The target is the glycerol operon regulatory protein from Amycolatopsis: MREPLGGRGVLEGAFALLEALNEHGGQAGLTQLVRATGLPKTTVHRLLEQLADLGAVERADRNYRIGSRVFRLGRFWQPELRDLAKEWLPVLSARMRVSLVLVVPREGRALVAAGAVLPSDDVPVWPGSPLPPGTAAGRLLAAHHAALAEPDADALEIRSAGYAAESETITAGLGCAAVGIRTPDGRVGAALAAVLPARRDPLSAVAGLARTARSFSAALAEYSQPNRAG

The starting nanobody, numbered sequentially along its chain, is: QVQLQESGGGLVQPGGSLRLSCAASGFTVSDQSMYWVRQAPEKGLEWVSTILSSDGRKYYKDSVKGRFTVSRDNAKNTLYLQMNSLKPEDAAQYYCAAVFDDGDIYREYRGQGTQVTVSS

Backbone model:
């Protein structure tokens, strides 16, 4: 039973509605939102009116959609990584002929920060979306971040090898390999993952990923220096 | 709408030359990094060459360096691939491609391709 009292209940409900809109492509009707959240219809309607008054949702005909305030507030999530990804990911994806996904450990989850997707790979990613823990990127980040998973033998092997890989464990027809990116604090603070057809060996991408990750890590260190011009 | 139309393929003897063209519409070729990729029958796509939007630097797959040259003509909004000293292993469907930003997800768009056949 959901708690209707206190600010947490209202805030949780409001964010559940925003998440439901995101899961429906940024727009959904009242009935869809009631179904997706499990909240009473009167609660959903009241929260949507409050979110609309705040600019977090907008009415669009008979639907509700993500409002401009959410867009404006989200622009500062992971700005250094996203700026560097804009420059590097498309070029490297084209050269390697793999889809690339940049992933960060946040809030006990592995979240997508950016990607470069080839048309043949059908990789359904968007910024902020969580990745399953069994993905190569998820396993790599979990090996370096206890908040995502307890250390185990898989984690020790990944830390020793410097990469994680899987083939058809998550999606039939696809394989993945991932390597760590060092953030300026010296930790493995992000993962760079390749997604490719399973008929290709995911390990074939590891050397190229590792070279890219070293360059990306160096670029991040330059970005964060206090006296950087620019 | 973004469109990429490749042309200039055909049959050539080993050692011969072809120039492929990729006419672009819906965007300016100098604003996007652009690529040539190729696919032989029953094989995956293979990267051939890139030209960067930022500074025009050019990159080539090792097996084509010195034989292929990528270029663009901004006035005609067209990307080119000059292919010299063609070998049987170069026979493939050739595609040009550009990459577009879809909310920090960078998506590749390709044309329909043009066929290059190399036979003696």

Every structure and binding outcome here is a computer prediction, not a measurement.

## Design 1: positions 35, 104 and 108

Would changing the nanobody's tyrosine 35 to glutamine, aspartate 104 to tryptophan and glutamate 108 to phenylalanine raise or lower predicted binding? Lower it sharply, and the model cannot place the variant reliably.

Originally, Tyr35 in CDR1, the first binding loop, hydrogen-bonds to the backbone of target Pro90. In CDR3, the third loop, Asp104 and Glu108 form salt bridges with target Arg82 and Arg97. Uncharged aromatics cannot make those bridges, though no single change can be blamed. The starting nanobody remains the parent sequence, the best so far and the base for the next design.

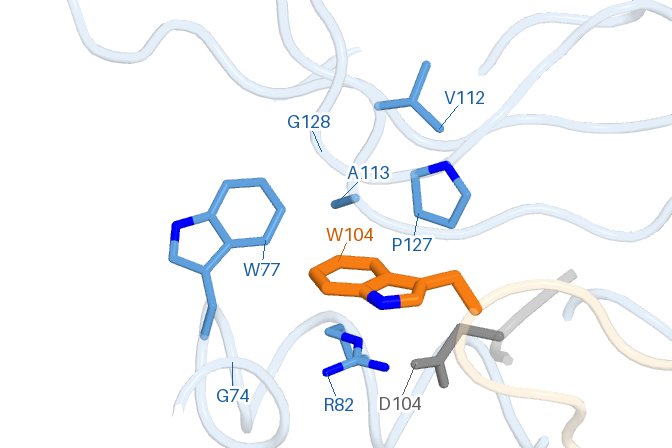
Aspartate 104 (gray) to tryptophan (orange), with target residues including Trp77, Arg82 and Pro127 in blue. These views use one predicted model apiece and draw its polar contacts as dashes; only those that persist from model to model count as bonds in the text.

## Design 2: position 104

Is the aspartate 104 to glycine variant a poorer binder than the parent sequence? No, it is predicted to be a better one, and Gly104 is kept.

Glycine gives up the salt bridge to target Arg82 but retains the backbone hydrogen bond to target Gly115, against which the binder's Ile105 now packs too. Removing the side chain may let the loop settle more snugly.

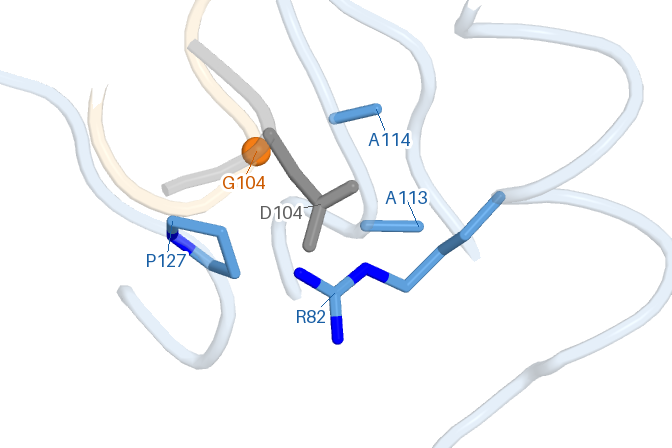
Aspartate 104 to glycine, beside target Arg82, Ala114 and Pro127.

## Design 3: position 33

Would serine 33 to asparagine be a step backward? No, in predicted binding it is more like standing still, so the parent sequence stays.

Ser33, in CDR1, has no lasting contact with the target, and the longer asparagine only grazes target Val91. The binder's Tyr35 regains its starting hydrogen bond to target Pro90, with no evident benefit.

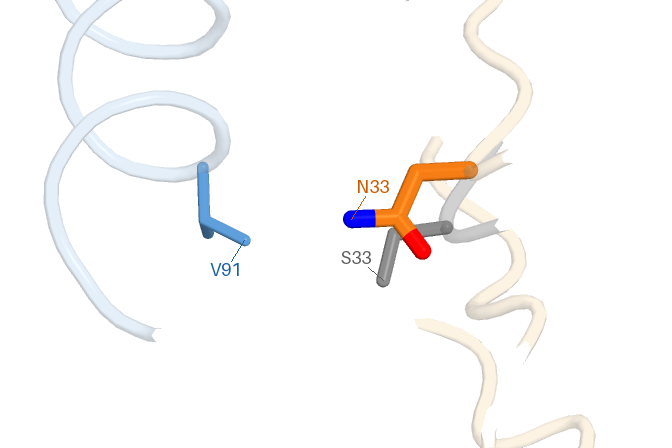
Serine 33 to asparagine, beside target Val91.

## Design 4: positions 35, 106 and 108

Are tyrosine 35 to glutamate, tyrosine 106 to threonine and glutamate 108 to leucine likely to make the binder stickier? No, it is predicted to be far less sticky, with no dependable bound structure, and the changes are dropped.

In the parent sequence, Tyr35 rests on target Ala94, while Tyr106 in CDR3 lies against target Lys86, Pro90 and Ala116. Threonine is probably too small to cover that patch, and leucine cannot replace Glu108's charge opposite target Arg97.

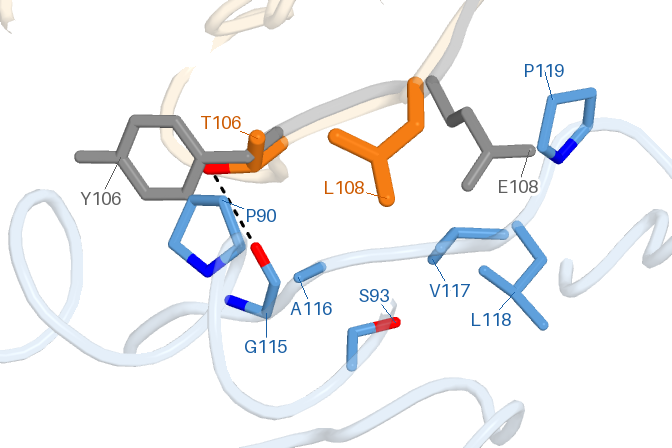
Tyrosine 106 to threonine and glutamate 108 to leucine, with target Pro90 and Gly115 through Pro119.

## Design 5: positions 103, 105 and 107

Do glycine 103 to tryptophan, isoleucine 105 to valine and arginine 107 to methionine make a weaker or stronger partner? Much weaker, the prediction suggests. No convincing complex emerges, and none is kept.

Of these CDR3 residues, Gly103 and Arg107 only skim the target. Ile105, however, nestles among target Ala114, Gly115, Val117, Val125, Trp126 and Pro127. Valine may underfill that largely nonpolar surface, but the other changes could equally be responsible.

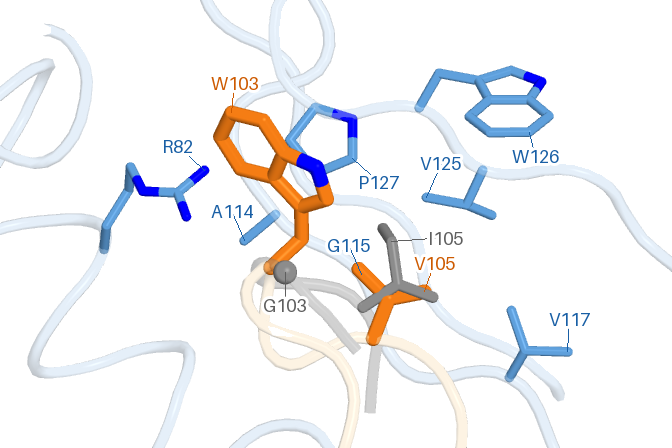
Isoleucine 105 to valine and glycine 103 to tryptophan, with target Arg82, Val117 and Val125 through Pro127.

## Design 6: positions 57, 103 and 108

Would arginine 57 to histidine, glycine 103 to tyrosine and glutamate 108 to isoleucine be expected to raise or lower binding? Lower it greatly, leaving the binder's placement uncertain. The parent sequence stands.

Arg57, in CDR2, pairs with target Glu87, as Glu108 does with target Arg97. Mostly neutral histidine and nonpolar isoleucine would forfeit both salt bridges, a plausible cause, though the new tyrosine's part cannot be separated here.

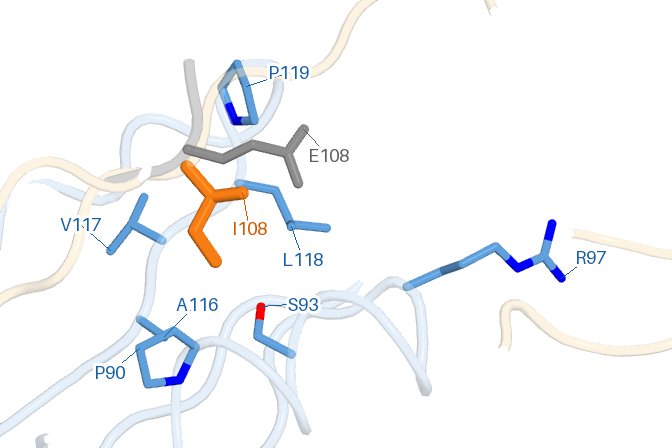
Glutamate 108 to isoleucine, with target Arg97, Val117 and Pro119.

## Design 7: positions 33 and 35

Does combining serine 33 to asparagine with tyrosine 35 to aspartate give a poorer binder? No, a better one in the model, and both changes join the parent sequence.

Asn33 brushes target Pro90 and Val91. Asp35 scarcely reaches target Ala94, where tyrosine rested, and the binder's Val99 loses contact with target Pro90. Since Asn33 alone makes little difference, Asp35 seems to matter, by itself or in partnership. The contacts do not explain the gain.

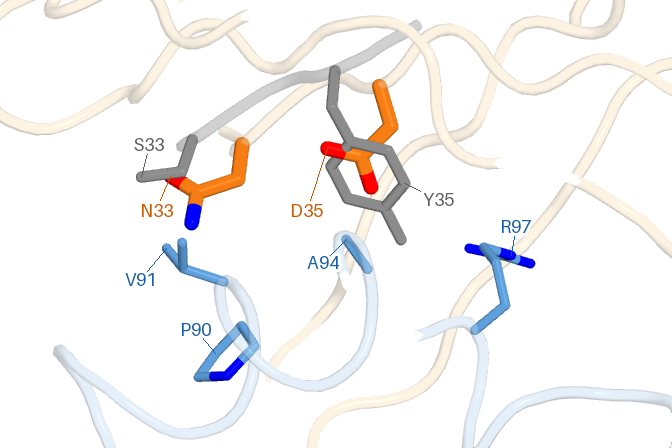
Tyrosine 35 to aspartate and serine 33 to asparagine, with target Pro90, Val91 and Ala94.

## Design 8: positions 55, 59 and 103

Would aspartate 55 to serine, tyrosine 59 to phenylalanine and glycine 103 to tyrosine set the binder back? No, computed binding holds about level, and they are not adopted.

CDR2 positions 55 and 59 make no consistent contact before or after. Tyr103 keeps glycine's backbone hydrogen bond to target Arg82 and adds packing against target Phe71, without a net advantage for the trio.

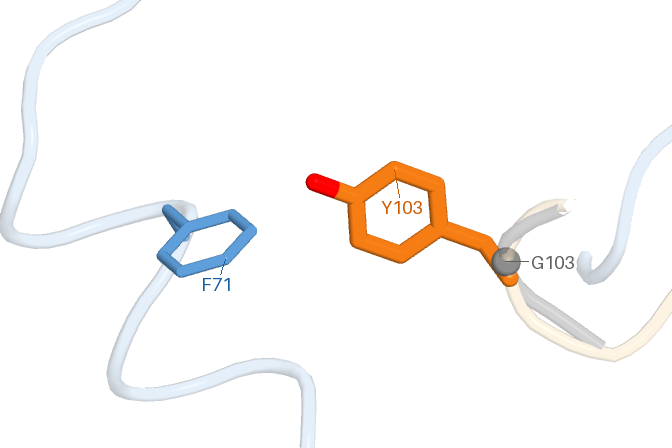
Glycine 103 to tyrosine, beside target Phe71.

## Design 9: an aromatic at 104

Is glycine 104 to phenylalanine likely to make the binder stickier? No, it is predicted to be much less sticky, so glycine stays.

The ring adds contacts with target Arg82 and Ala114, and the backbone bond to target Gly115 survives. But the binder's Ile105 loses its packing against target Gly115 and Val117. Bulk here seems to unseat the neighbor.

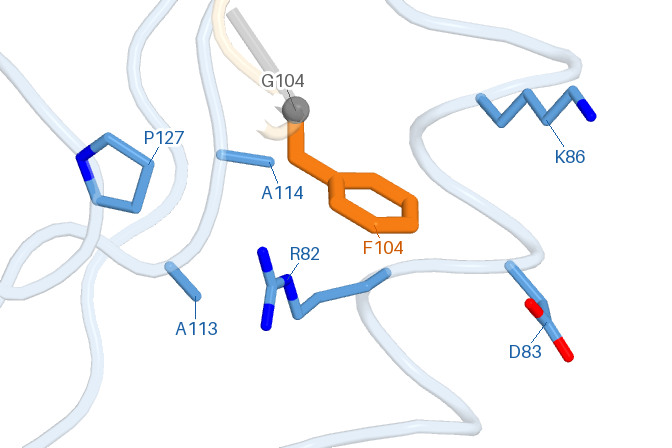
Glycine 104 to phenylalanine, with target Arg82, Lys86 and Ala114.

## Design 10: an amide at 104

Is the glycine 104 to glutamine variant a weaker or stronger partner? Weaker, by the model's estimate, and it is set aside.

Glutamine likewise keeps the backbone bond and leans on target Arg82 and Ala114, while the binder's Ile105 comes off target Gly115. Aspartate, phenylalanine and glutamine all trail glycine, suggesting that space or backbone flexibility matters more here than extra contacts.

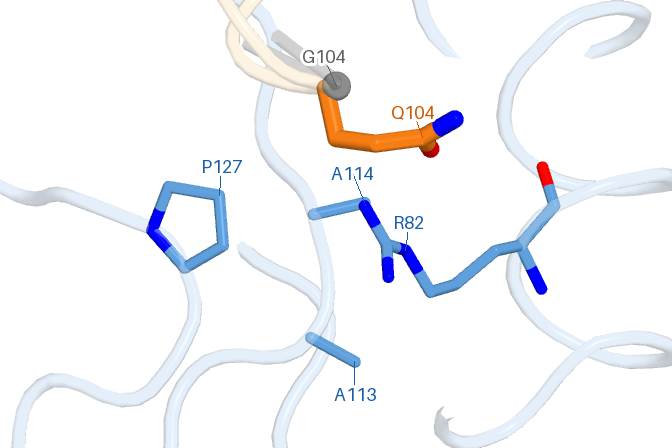
Glycine 104 to glutamine, with target Arg82, Ala114 and Pro127.

## Design 11: positions 32, 59 and 103

Would glutamine 32 to histidine, tyrosine 59 to phenylalanine and glycine 103 to tyrosine be expected to raise or lower binding? Raise it, most likely, and all three carry forward.

Tyr103 again meets target Phe71, now without the backbone bond to target Arg82. Neither position 32, in CDR1, nor 59 steadily touches the target before or after. This design differs from design 8 only in having His32 and retaining Asp55, so the advantage may be indirect; the contacts leave it unexplained.

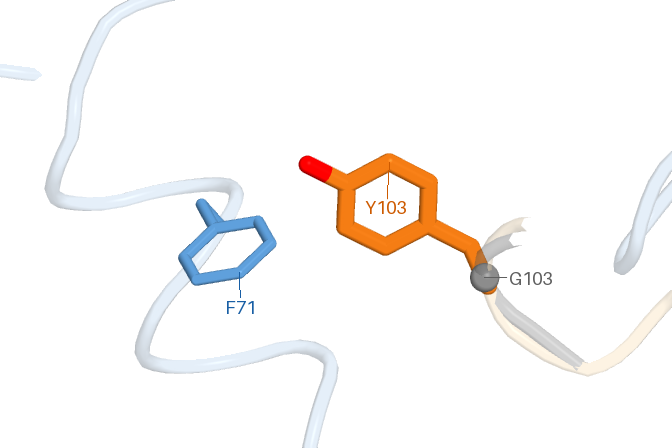
Glycine 103 to tyrosine, shown with target Phe71.

## Design 12: positions 103, 105 and 106

Do tyrosine 103 to leucine, isoleucine 105 to phenylalanine and tyrosine 106 to glutamate give a poorer binder? Yes, a far poorer one in the prediction, with no trustworthy binding arrangement. All are discarded.

Leucine removes the aromatic partner of target Phe71, phenylalanine may crowd Ile105's site by target Val125, and glutamate puts a charge where a ring covered target Pro90. Any of these could contribute.

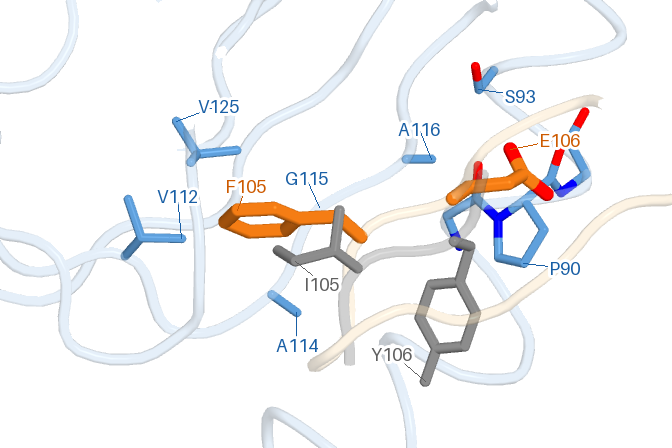
Isoleucine 105 to phenylalanine and tyrosine 106 to glutamate, overlaid on the parent sequence's pose, with target Pro90, Ala116 and Val125.

## Design 13: position 108

Would glutamate 108 to leucine be a step backward? Yes, modelled binding worsens greatly, and glutamate is retained.

Glu108 bridges to target Arg97, bonds backbone to backbone with target Val117, and lies against target Leu118 and Pro119. Leucine loses all of this and sits against target Pro90 and Ala94 as the nanobody shifts. New packing appears elsewhere, but the binder's Arg57 loses its bridge to target Glu87. The glutamate probably helps hold the whole interface in register.

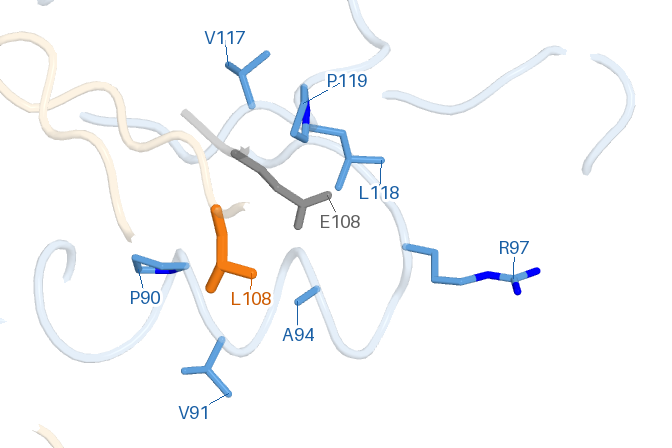
Glutamate 108 to leucine, with target Pro90, Ala94 and Arg97.

## Design 14: positions 104, 105 and 108

Are glycine 104 to leucine, isoleucine 105 to methionine and glutamate 108 to methionine likely to make the binder stickier? No, it is expected to be far less sticky, with no well-defined fit, and they are not kept.

Leucine adds bulk where glycine bonds to target Gly115, Met105 reshapes the packing by target Val125, and Met108 cannot form a salt bridge with target Arg97. The first and last echo earlier losses, though their shares here are unknown.

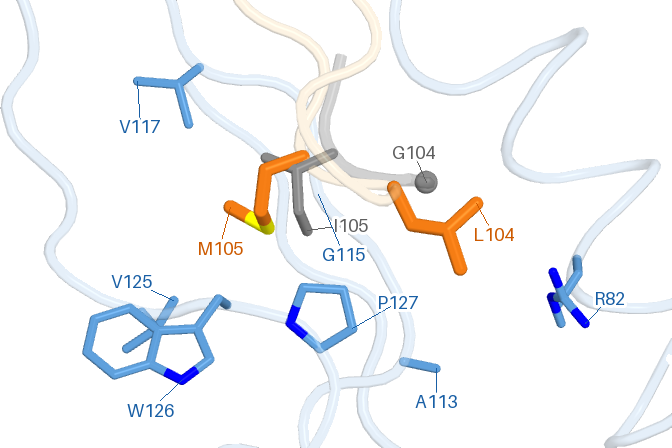
Isoleucine 105 to methionine and glycine 104 to leucine, with target Arg82, Gly115 and Val125.

## What this target wants

Design 11 is the best overall, predicted to bind far better than the starting nanobody. It carries His32, Asn33, Asp35, Phe59, Tyr103 and Gly104: QVQLQESGGGLVQPGGSLRLSCAASGFTVSDHNMDWVRQAPEKGLEWVSTILSSDGRKFYKDSVKGRFTVSRDNAKNTLYLQMNSLKPEDAAQYYCAAVFDDYGIYREYRGQGTQVTVSS

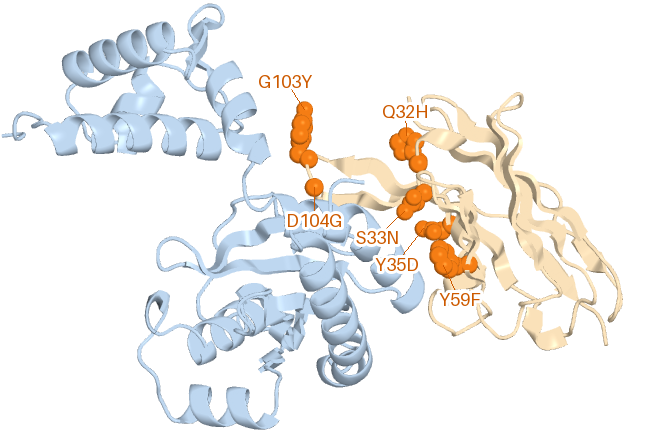
The final complex, with the target pale blue, the binder pale orange and the changed side chains as orange spheres.

The predictions favor a CDR3 whose backbone hydrogen-bonds to the target strand at Gly115 and Val117. Along that loop, they favor glycine at 104, branched nonpolar Ile105, aromatic Tyr106 over target Pro90, and acidic Glu108 facing target Arg97. Around it, Tyr103 reaches target Phe71, Arg57 pairs with target Glu87, and framework Val37 and Trp47 together cover target Ala94, Arg95 and Arg97.

The clearest things to avoid are a side chain at 104 and a nonpolar replacement at 108, each tested alone. Ile105 and Tyr106 also look worth preserving, though they are only ever changed alongside other residues.